A leucine on one helix of bacterial adenylyl-sulfate kinase offers a binder a greasy knob to close around. Beside it runs a loop in which a valine and a serine present backbone groups for hydrogen bonding. This is the site on the kinase, our target, where a nanobody (VHH) is docked.

Target sequence: MAAARGFTLWFTGLSGAGKSTLASRVSAELVERGLLVEQLDGDVVRTHLSKGLGFSKEDRDANIERIGWVASRLTRAGAAVVVSAISPFAEARGRARAMVSEHGTFVEIHVATPLETCVERDVKGLYKRALAGEIADFTGVSSPYEEPEQPELRLDTSGMTPEESTARVLARLAELSLLPAPPSP

Starting nanobody: QVQLQESGGGLVQAGGSLRLSCAASGRGGEILNMAWFRQTPGKEREFVAAIIWRYNVALYADSVKGRLTISRGNAKNTVSLQMNVLKPDDTAVYYCAAFIFSGGISTRYWGQGTQVTVSS

This is the structural model for those sequences.
């Protein structure tokens, strides 16, 4: 009577790379396939779980460790957990992977949209404001981003429609035997 | 301690050119970006241009786009600002800045500034 094992799909990348859009679209597809989906968005987590944490390395690592722990519990319970967070430091992502992997599959998606494209997409001017000093500890500008060394999928969304990007993630999940067949009519 | 040393300032006629240079030295961590700011008397320092170090991506203030070019210099940990078609409005003290990441902390460092004066 073992419960079906869950998995965690973890989107990491720079601000403006497309993580949240891709996470939401993939989540909708997984729900349509009958999975219990739980989204953990980094900004939402900071509103509820991680009040008072800033954007220093120490605070970012603490936040990622909290998300990783919650994801591990939901994975153990059989959920498809969808995380979208910059998660810039490799060691903290590694600890999250370790926690989840005790209970199910960890799938790291590096949304590797080049910085130049993220800057071009930046209609709110966040990158310019960060360079001017109006935004502290901005990843890629005044705080580092450590790229995943061996993510399960590396995806550059420049030149892709949202539909194409979503299809690539779903194809990777199918390769890993994590994607159920579409529901019958 | 990181130190930033600017050079290349001076007096130039309108329409002329100058090249500013800045070198970072001393104990430090990873350079995240190097930038130029400028300040005229009675105003706050304003952002001019920056280069994001890891990606070699340049960003510019709208007011200087197309006339000023930031690039990494030939020497290690050096940035330069090529300033063309200079106007009297470009007269300011130009400050080099750098964000350095070390020990989990990002710190901004400033140079002493170099005067650029553009005469009519």
């Amino acid at each position: 009577m073992a419960a079906a094992r869950g998995f965690t799909l973890w989107f990491t990348g720079l601000s403006g790379a497309g993580k949240s859009t891709l996470a939401s679209r993939v989540s909708a597809e997984l729900v349509e396939r009958g999975l219990l989906v739980e989204q953990l968005d980094g900004d939402v987590v900071r509103t509820h779980l991680s009040k008072g944490l800033g954007f220093s390395k120490e605070d970012r690592d603490a936040n990622i460790e909290r998300i990783g722990w919650v994801a591990s519990r939901l994975t153990r319970a059989g959920a498809a957990v969808v995380v979208s967070a910059i998660s810039p430091f490799a060691e903290a992502r590694g600890r999250a992977r370790a926690m989840v992997s005790e209970h199910g599959t960890f799938v790291e998606i590096h949304v590797a949209t080049p910085l130049e494209t993220c800057v071009e997409r930046d209609v709110k001017g966040l990158y310019k404001r960060a360079l001017a000093g109006e935004i502290a500890d901005f990843t890629g500008v005044s705080s580092p981003y450590e790229e995943p060394e061996q993510p399960e999928l590396r995806l550059d969304t420049s030149g892709m429609t949202p539909e194409e990007s979503t299809a690539r993630v779903l194809a990777r999940l199918a390769e890993l035997s994590l994607l159920p067949a579409p529901p019958s009519p | 301690q990181v130190q930033l040393q600017e050079s290349g300032g001076g007096l130039v006629q309108a329409g002329g050119s100058l090249r500013l240079s800045c070198a970072a030295s001393g104990r430090g961590g990873e350079i995240l970006n190097m930038a130029w700011f400028r300040q005229t008397p009675g105003k706050e320092r304003e952002f001019v241009a920056a280069i994001i170090w890891r990606y070699n991506v340049a960003l510019y203030a709208d007011s200087v786009k197309g006339r000023l070019t930031i690039s990494r210099g030939n020497a290690k940990n050096t940035v330069s600002l090529q300033m063309n078609v200079l106007k009297p409005d470009d007269t300011a003290v130009y400050y080099c800045a750098a964000f350095i990441f070390s020990g989990g902390i990002s710190t901004r460092y400033w140079g002493q500034g170099t005067q650029v004066t553009v005469s009519s």

Both chains are numbered sequentially, so nanobody positions follow no antibody numbering scheme. All structures here are computer models, and every effect on binding is predicted from them rather than measured.

At the start, that leucine, target Leu131, touches nanobody Asn33, Phe47, Ala50 and Leu59. CDR2 covers the helix bearing target Leu115, Glu116 and Val119, while CDR1 and CDR3 meet the target loop from Val141 to Pro144. Each variant is built on, and compared with, the best design so far, called the template. Substitutions are always in the nanobody.

The first variant combines V57L in CDR2 with S106T in CDR3. Val57 rests against target Leu115 and Glu116, and Ser106 hydrogen-bonds to the backbone of target Ser142. Predicted affinity increases sharply, and the variant becomes the template. Leu57 has the same partners as the valine, while Thr106 keeps the hydrogen bond and also packs against Ser142. Threonine's extra methyl group may make a snugger fit, but the gain cannot be assigned to either substitution alone.

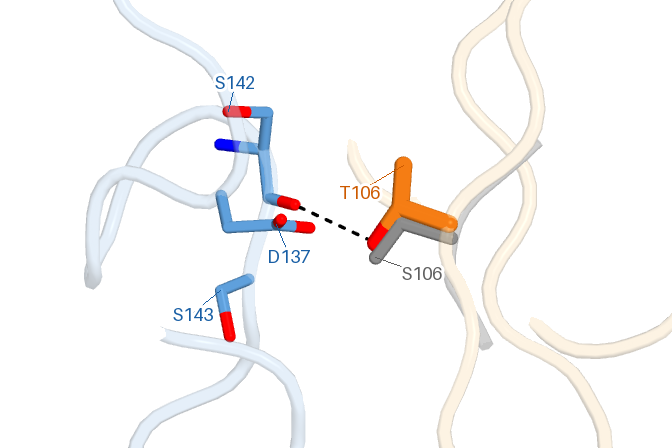
S106T beside target Asp137, Ser142 and Ser143, with the old side chain gray, the new one orange and target residues blue. Throughout, dashed lines are the polar contacts of just the one model drawn; only those that persist from model to model count as bonds in the text.

I52N and F101M come next. Ile52 in CDR2 touches target Leu115, and Phe101 in CDR3 lies against target Lys57, Phe89 and Pro144. The modelled interface deteriorates badly, so the template stays. No reliable docking emerges from which to read new contacts. A polar amide may suit the leucine surface poorly, and a flexible methionine may be no substitute for a flat ring; either or both could be responsible.

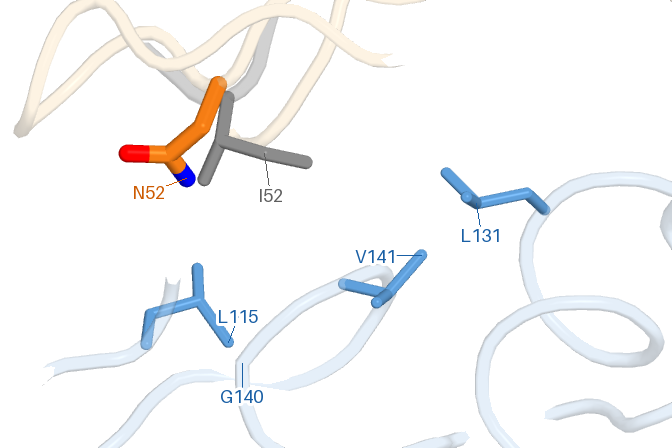
I52N, laid onto the template's pose, near target Leu115, Leu131, Gly140 and Val141.

N33A trims a CDR1 asparagine that hydrogen-bonds to the backbone of target Val141. This single substitution is predicted to destabilize the complex severely and is discarded. The nanobody can no longer be placed with confidence. Alanine has no side-chain donor or acceptor, so the likely lesson is that this hydrogen bond helps fix the binder against the loop.

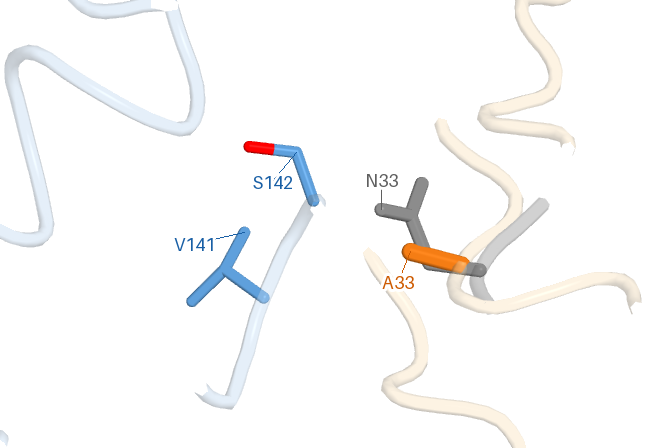
N33A beside target Val141 and Ser142.

F99D puts a small acid in place of a CDR3 phenylalanine that leans on target Ser142. The modelled interface improves, and Asp99 enters the template. The aspartate itself only grazes Ser142, and the gains appear elsewhere: nanobody Asn33 and Ala50 pack against target Leu131, and the Tyr60 backbone hydrogen-bonds to target Lys128. Removing a bulky ring from beside a polar serine may let the nanobody settle closer to the helix.

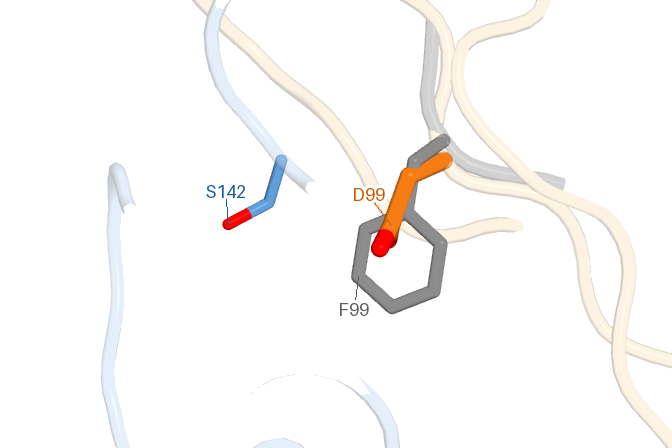
F99D next to target Ser142.

The next variant pairs L32Y with R108N. Leu32 in CDR1 lies along target Ser142, Ser143 and Pro144, and Arg108 in CDR3 hydrogen-bonds to the backbone of target Leu131. Predicted affinity decreases steeply, and neither substitution is kept. Tyr32 reaches further, adding contact with target Val141 and a hydrogen bond to the Gly140 backbone, but Asn108 makes no lasting contact, and the helix contacts gained with Asp99 vanish. A larger footprint on the loop may come at the expense of seating on the helix.

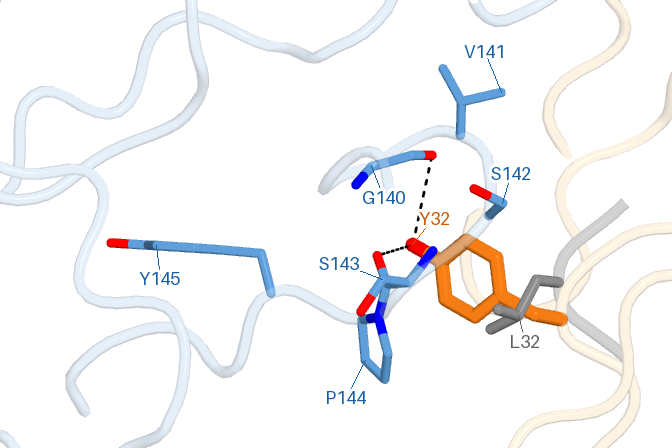
L32Y along the target loop from Gly140 to Tyr145.

L32M changes the same leucine, on target Ser142 through Pro144, by itself. Predicted affinity holds steady, and the template keeps Leu32. Methionine touches the same residues, while nanobody Asp99 closes on Ser142 and Gly104 forms a backbone hydrogen bond with target Lys57. One medium-sized nonpolar side chain seems about as good as the other here.

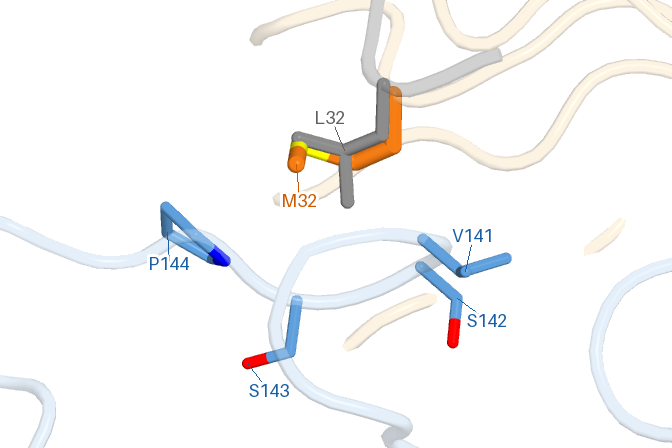
L32M against target Val141, Ser142, Ser143 and Pro144.

E30W and R108L replace a CDR1 glutamate that only brushes target Pro144 and the arginine bonded to the target Leu131 backbone. Together they are predicted to destabilize the complex greatly, and both are dropped. Neither new side chain settles on the target, and the contacts of nanobody Asn33, Ala50 and Tyr60 with the helix are lost again. Both variants lacking Arg108 fare alike, suggesting that its long reach and hydrogen-bond donors matter, although each carries a second substitution.

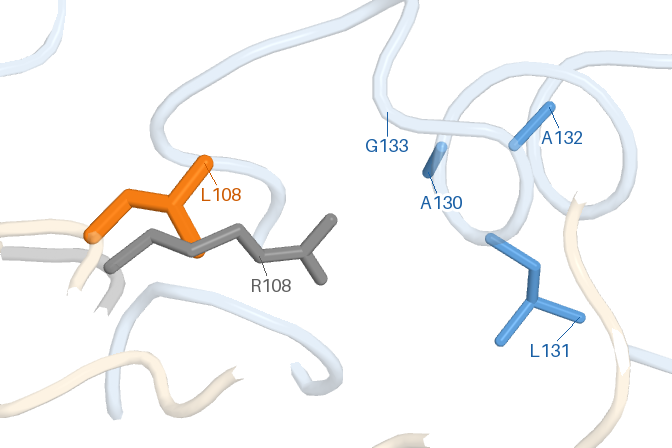
R108L near target Ala130, Leu131, Ala132 and Gly133.

L57N introduces an amide where the CDR2 leucine touches target Leu115 and Glu116. The modelled interface is essentially unchanged, as is the template. Asn57 keeps Leu115 but lets go of Glu116, and nanobody Leu59 picks up target Lys128. Since a polar residue does as well, position 57 probably depends little on hydrophobic burial.

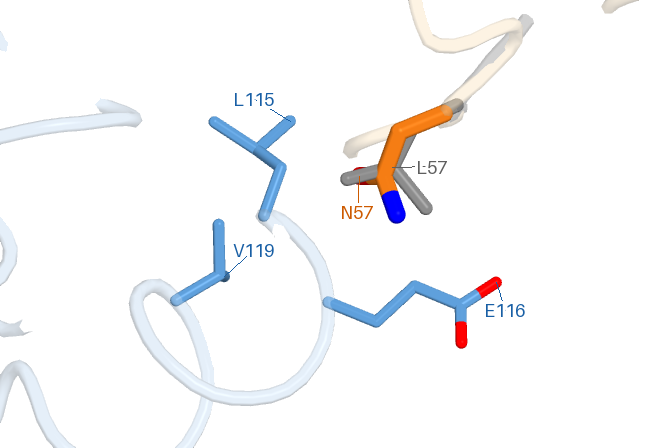
L57N facing target Leu115, Glu116 and Val119.

D99L and G104Y both alter CDR3, where Asp99 has only glancing contact with target Ser142, and Gly104 with target Lys57. The modelled interface deteriorates markedly, and the pair is set aside. Leu99 packs against Ser142, and Tyr104 against Lys57 and target Phe89. However, nanobody Phe101 loses Phe89, and Leu32 loses target Ser143 and Pro144. The tyrosine may be crowding out established contacts, though the loss of the aspartate could matter as much.

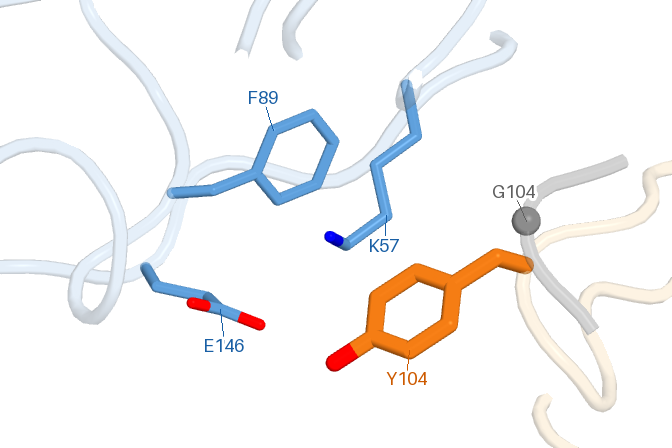
G104Y near target Lys57, Phe89 and Glu146.

In the following variant, L57Y enlarges the residue on target Leu115 and Glu116, while T106S removes the methyl group from the threonine that packs and hydrogen-bonds at target Ser142. Predicted affinity barely moves, so the template stands. Tyr57 extends to target Val119, and Ser106 keeps the hydrogen bond without the packing. A gain may offset a loss, or both positions may simply be tolerant.

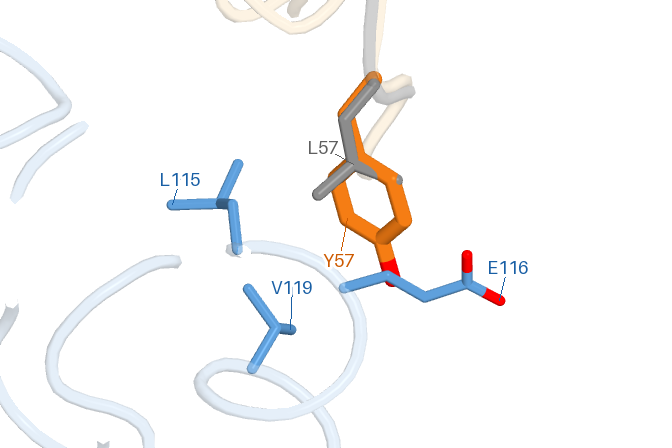
L57Y over target Leu115, Glu116 and Val119.

I52L reshapes the side chain touching target Leu115, and T106N replaces the threonine bonded to the target Ser142 backbone. The pair is predicted to leave the stability of the complex about the same and is not adopted. Leu52 spreads across target Leu115, Leu131 and Val141, while Asn106 touches Ser142 without the hydrogen bond. That bond is therefore probably dispensable, at least when there is more nonpolar packing at position 52.

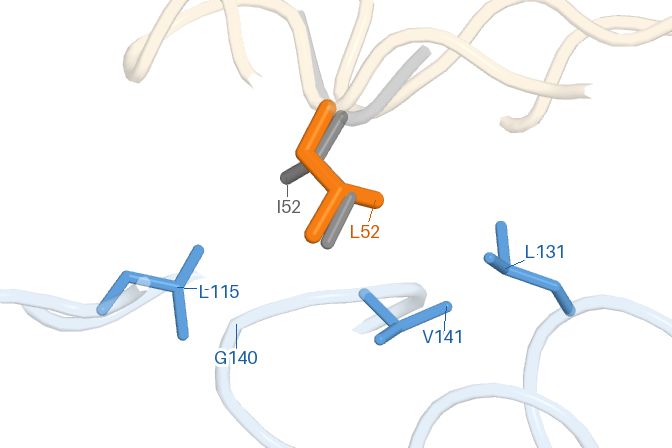
I52L among target Leu115, Leu131, Gly140 and Val141.

F101M returns, now with T106I. In this template Phe101 contacts target Phe89 and Pro144, and Thr106 sits on target Ser142. Predicted affinity decreases drastically, and the template is retained. No dependable binding mode is found. Both variants containing Met101 end this way, which points to the ring, a natural partner for phenylalanine and proline. Still, F101M is never tested alone, and isoleucine also removes the polarity at position 106.

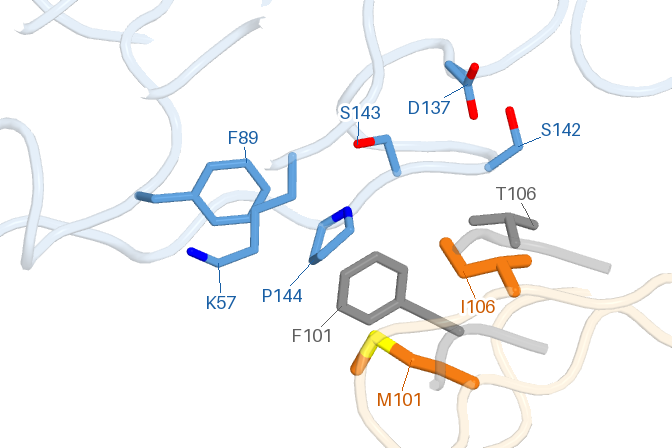
F101M and T106I near target Lys57, Phe89, Asp137, Ser142 and Pro144.

Y55M and D99N exchange a CDR2 tyrosine lying on target Leu115 and neutralize the aspartate at the fringe of target Ser142. The result is predicted to destabilize the complex substantially and is not carried forward. Met55 still touches Leu115 and Asn99 packs against Ser142, but nanobody Asn33 and Ala50 part from target Leu131, and Tyr60 from Lys128. Asparagine is close to aspartate in size, so the charge at position 99 may count, if the methionine is not to blame.

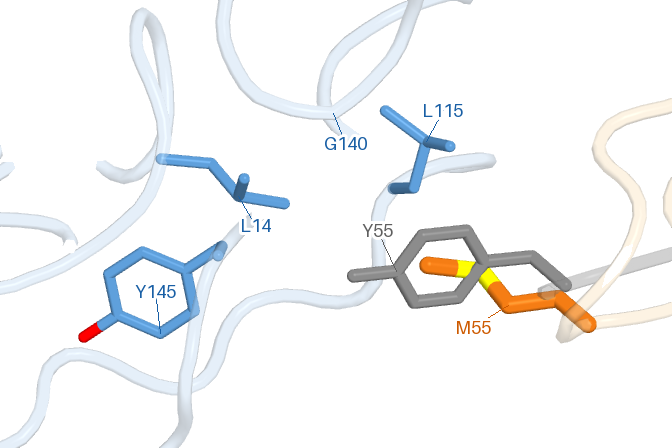
Y55M near target Leu14, Leu115, Gly140 and Tyr145.

Y55I alters only the tyrosine on target Leu115. The modelled interface comes out about even, and Tyr55 stays. Ile55 touches both Leu115 and target Glu116, while nanobody Leu57 loses Leu115, so the neighbours appear to trade duties. An aromatic ring seems unnecessary here, which shifts suspicion for the previous result toward D99N.

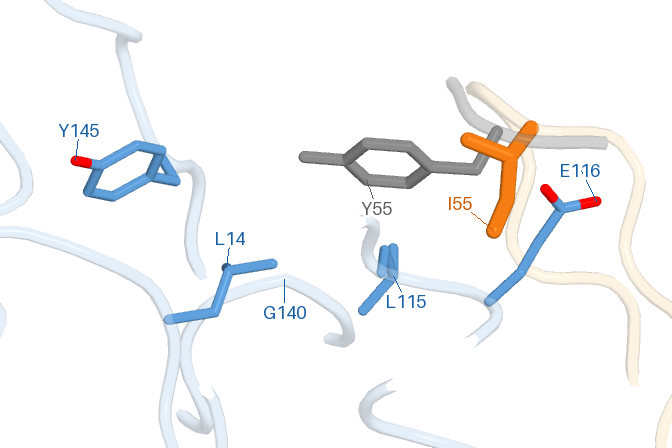
Y55I near target Leu14, Leu115, Glu116 and Tyr145.

L32N and T106S both act on the target loop, where Leu32 covers Ser142 through Pro144 and Thr106 engages Ser142. There is no appreciable change in predicted affinity, and the template continues. Asn32 gives up Pro144 but hydrogen-bonds to the Ser142 backbone, and Ser106 redirects its hydrogen bonding to target Asp137. Meanwhile, some packing on target Leu131 and Ala132 is lost. New polar contacts on the loop may just balance the losses on the helix.

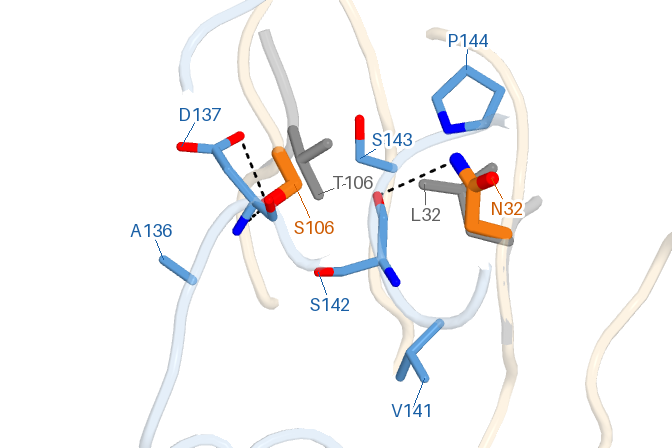
L32N and T106S beside target Asp137 and the stretch from Val141 to Pro144.

Y55K places a positive charge where the tyrosine meets target Leu115. The substitution is predicted to be roughly neutral for the complex and is left out. Lys55 abandons Leu115 for a salt bridge with target Glu147, which may make up for the lost helix contacts of nanobody Asn33, Tyr60 and Arg108. Losing the Arg108 hydrogen bond is thus not always costly in these models.

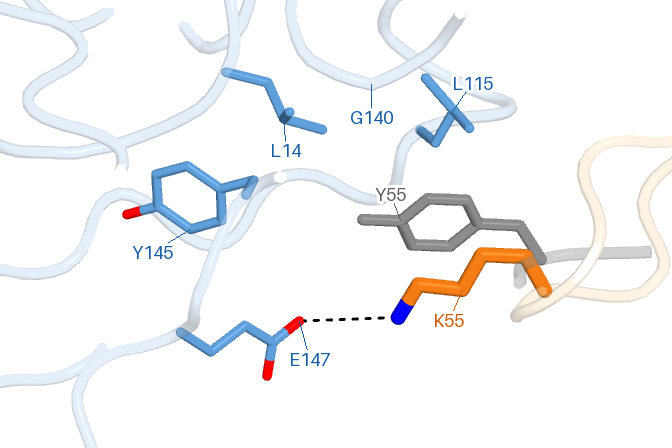
Y55K near target Leu115, Tyr145 and Glu147.

R54K and L57V both fall in CDR2. Arg54 has no consistent partner on the target, and Leu57 rests on target Leu115 and Glu116. Predicted affinity increases, and this variant becomes the template. Lys54 forms a salt bridge with target Glu147 and hydrogen-bonds to the Tyr145 backbone. Val57 keeps the leucine's partners, and nanobody Phe47 and Leu59 gain target Lys128. The lysine is the likelier contributor, since it reaches the glutamate while Tyr55 stays on Leu115, but it is not tested separately.

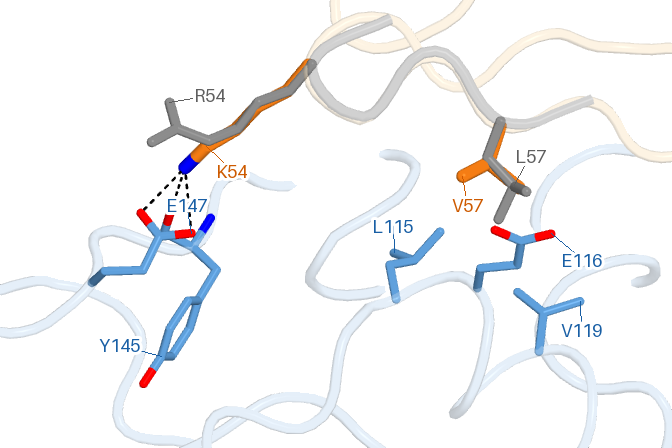
R54K and L57V with target Leu115, Glu116, Val119, Tyr145 and Glu147.

That variant is the best design overall. It differs from the start by R54K, F99D and S106T, with position 57 back to valine. Its interface is modelled with confidence, and its predicted affinity is far higher than that of the starting nanobody.

Final nanobody: QVQLQESGGGLVQAGGSLRLSCAASGRGGEILNMAWFRQTPGKEREFVAAIIWKYNVALYADSVKGRLTISRGNAKNTVSLQMNVLKPDDTAVYYCAADIFSGGITTRYWGQGTQVTVSS

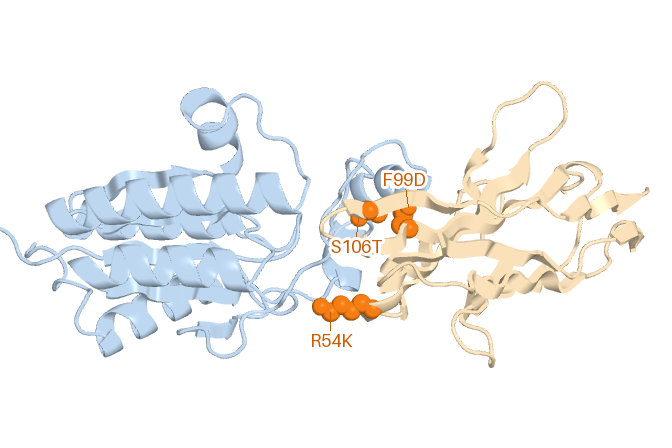
The final complex, with the target pale blue, the nanobody pale orange and the side chains that differ from the start as orange spheres.

The predictions favor a binder that holds the target's helices and loop together. Around target Leu115, Leu131 and Ala132, that means nonpolar side chains at nanobody positions 37, 47, 50, 52 and 59, with Tyr60 and Asp62 making polar contacts to target Lys128. On the loop, the clearest single requirement is Asn33, bonded to the target Val141 backbone. Aspartate is preferred to phenylalanine at position 99, and a small polar residue, threonine in the best design, suits position 106. Evidence from paired substitutions also favors an aromatic ring at 101 against target Phe89 and Pro144, arginine at 108, and lysine at 54 facing target Glu147.

Positions 55 and 57 accept varied chemistry, and position 32 accepts medium-sized residues. The models argue against removing the Asn33 amide and, less certainly, against asparagine at 52, giving up the charge at 99, or placing large aromatics at 30, 32 or 104. An added contact is worth little in these predictions if it displaces those already in place.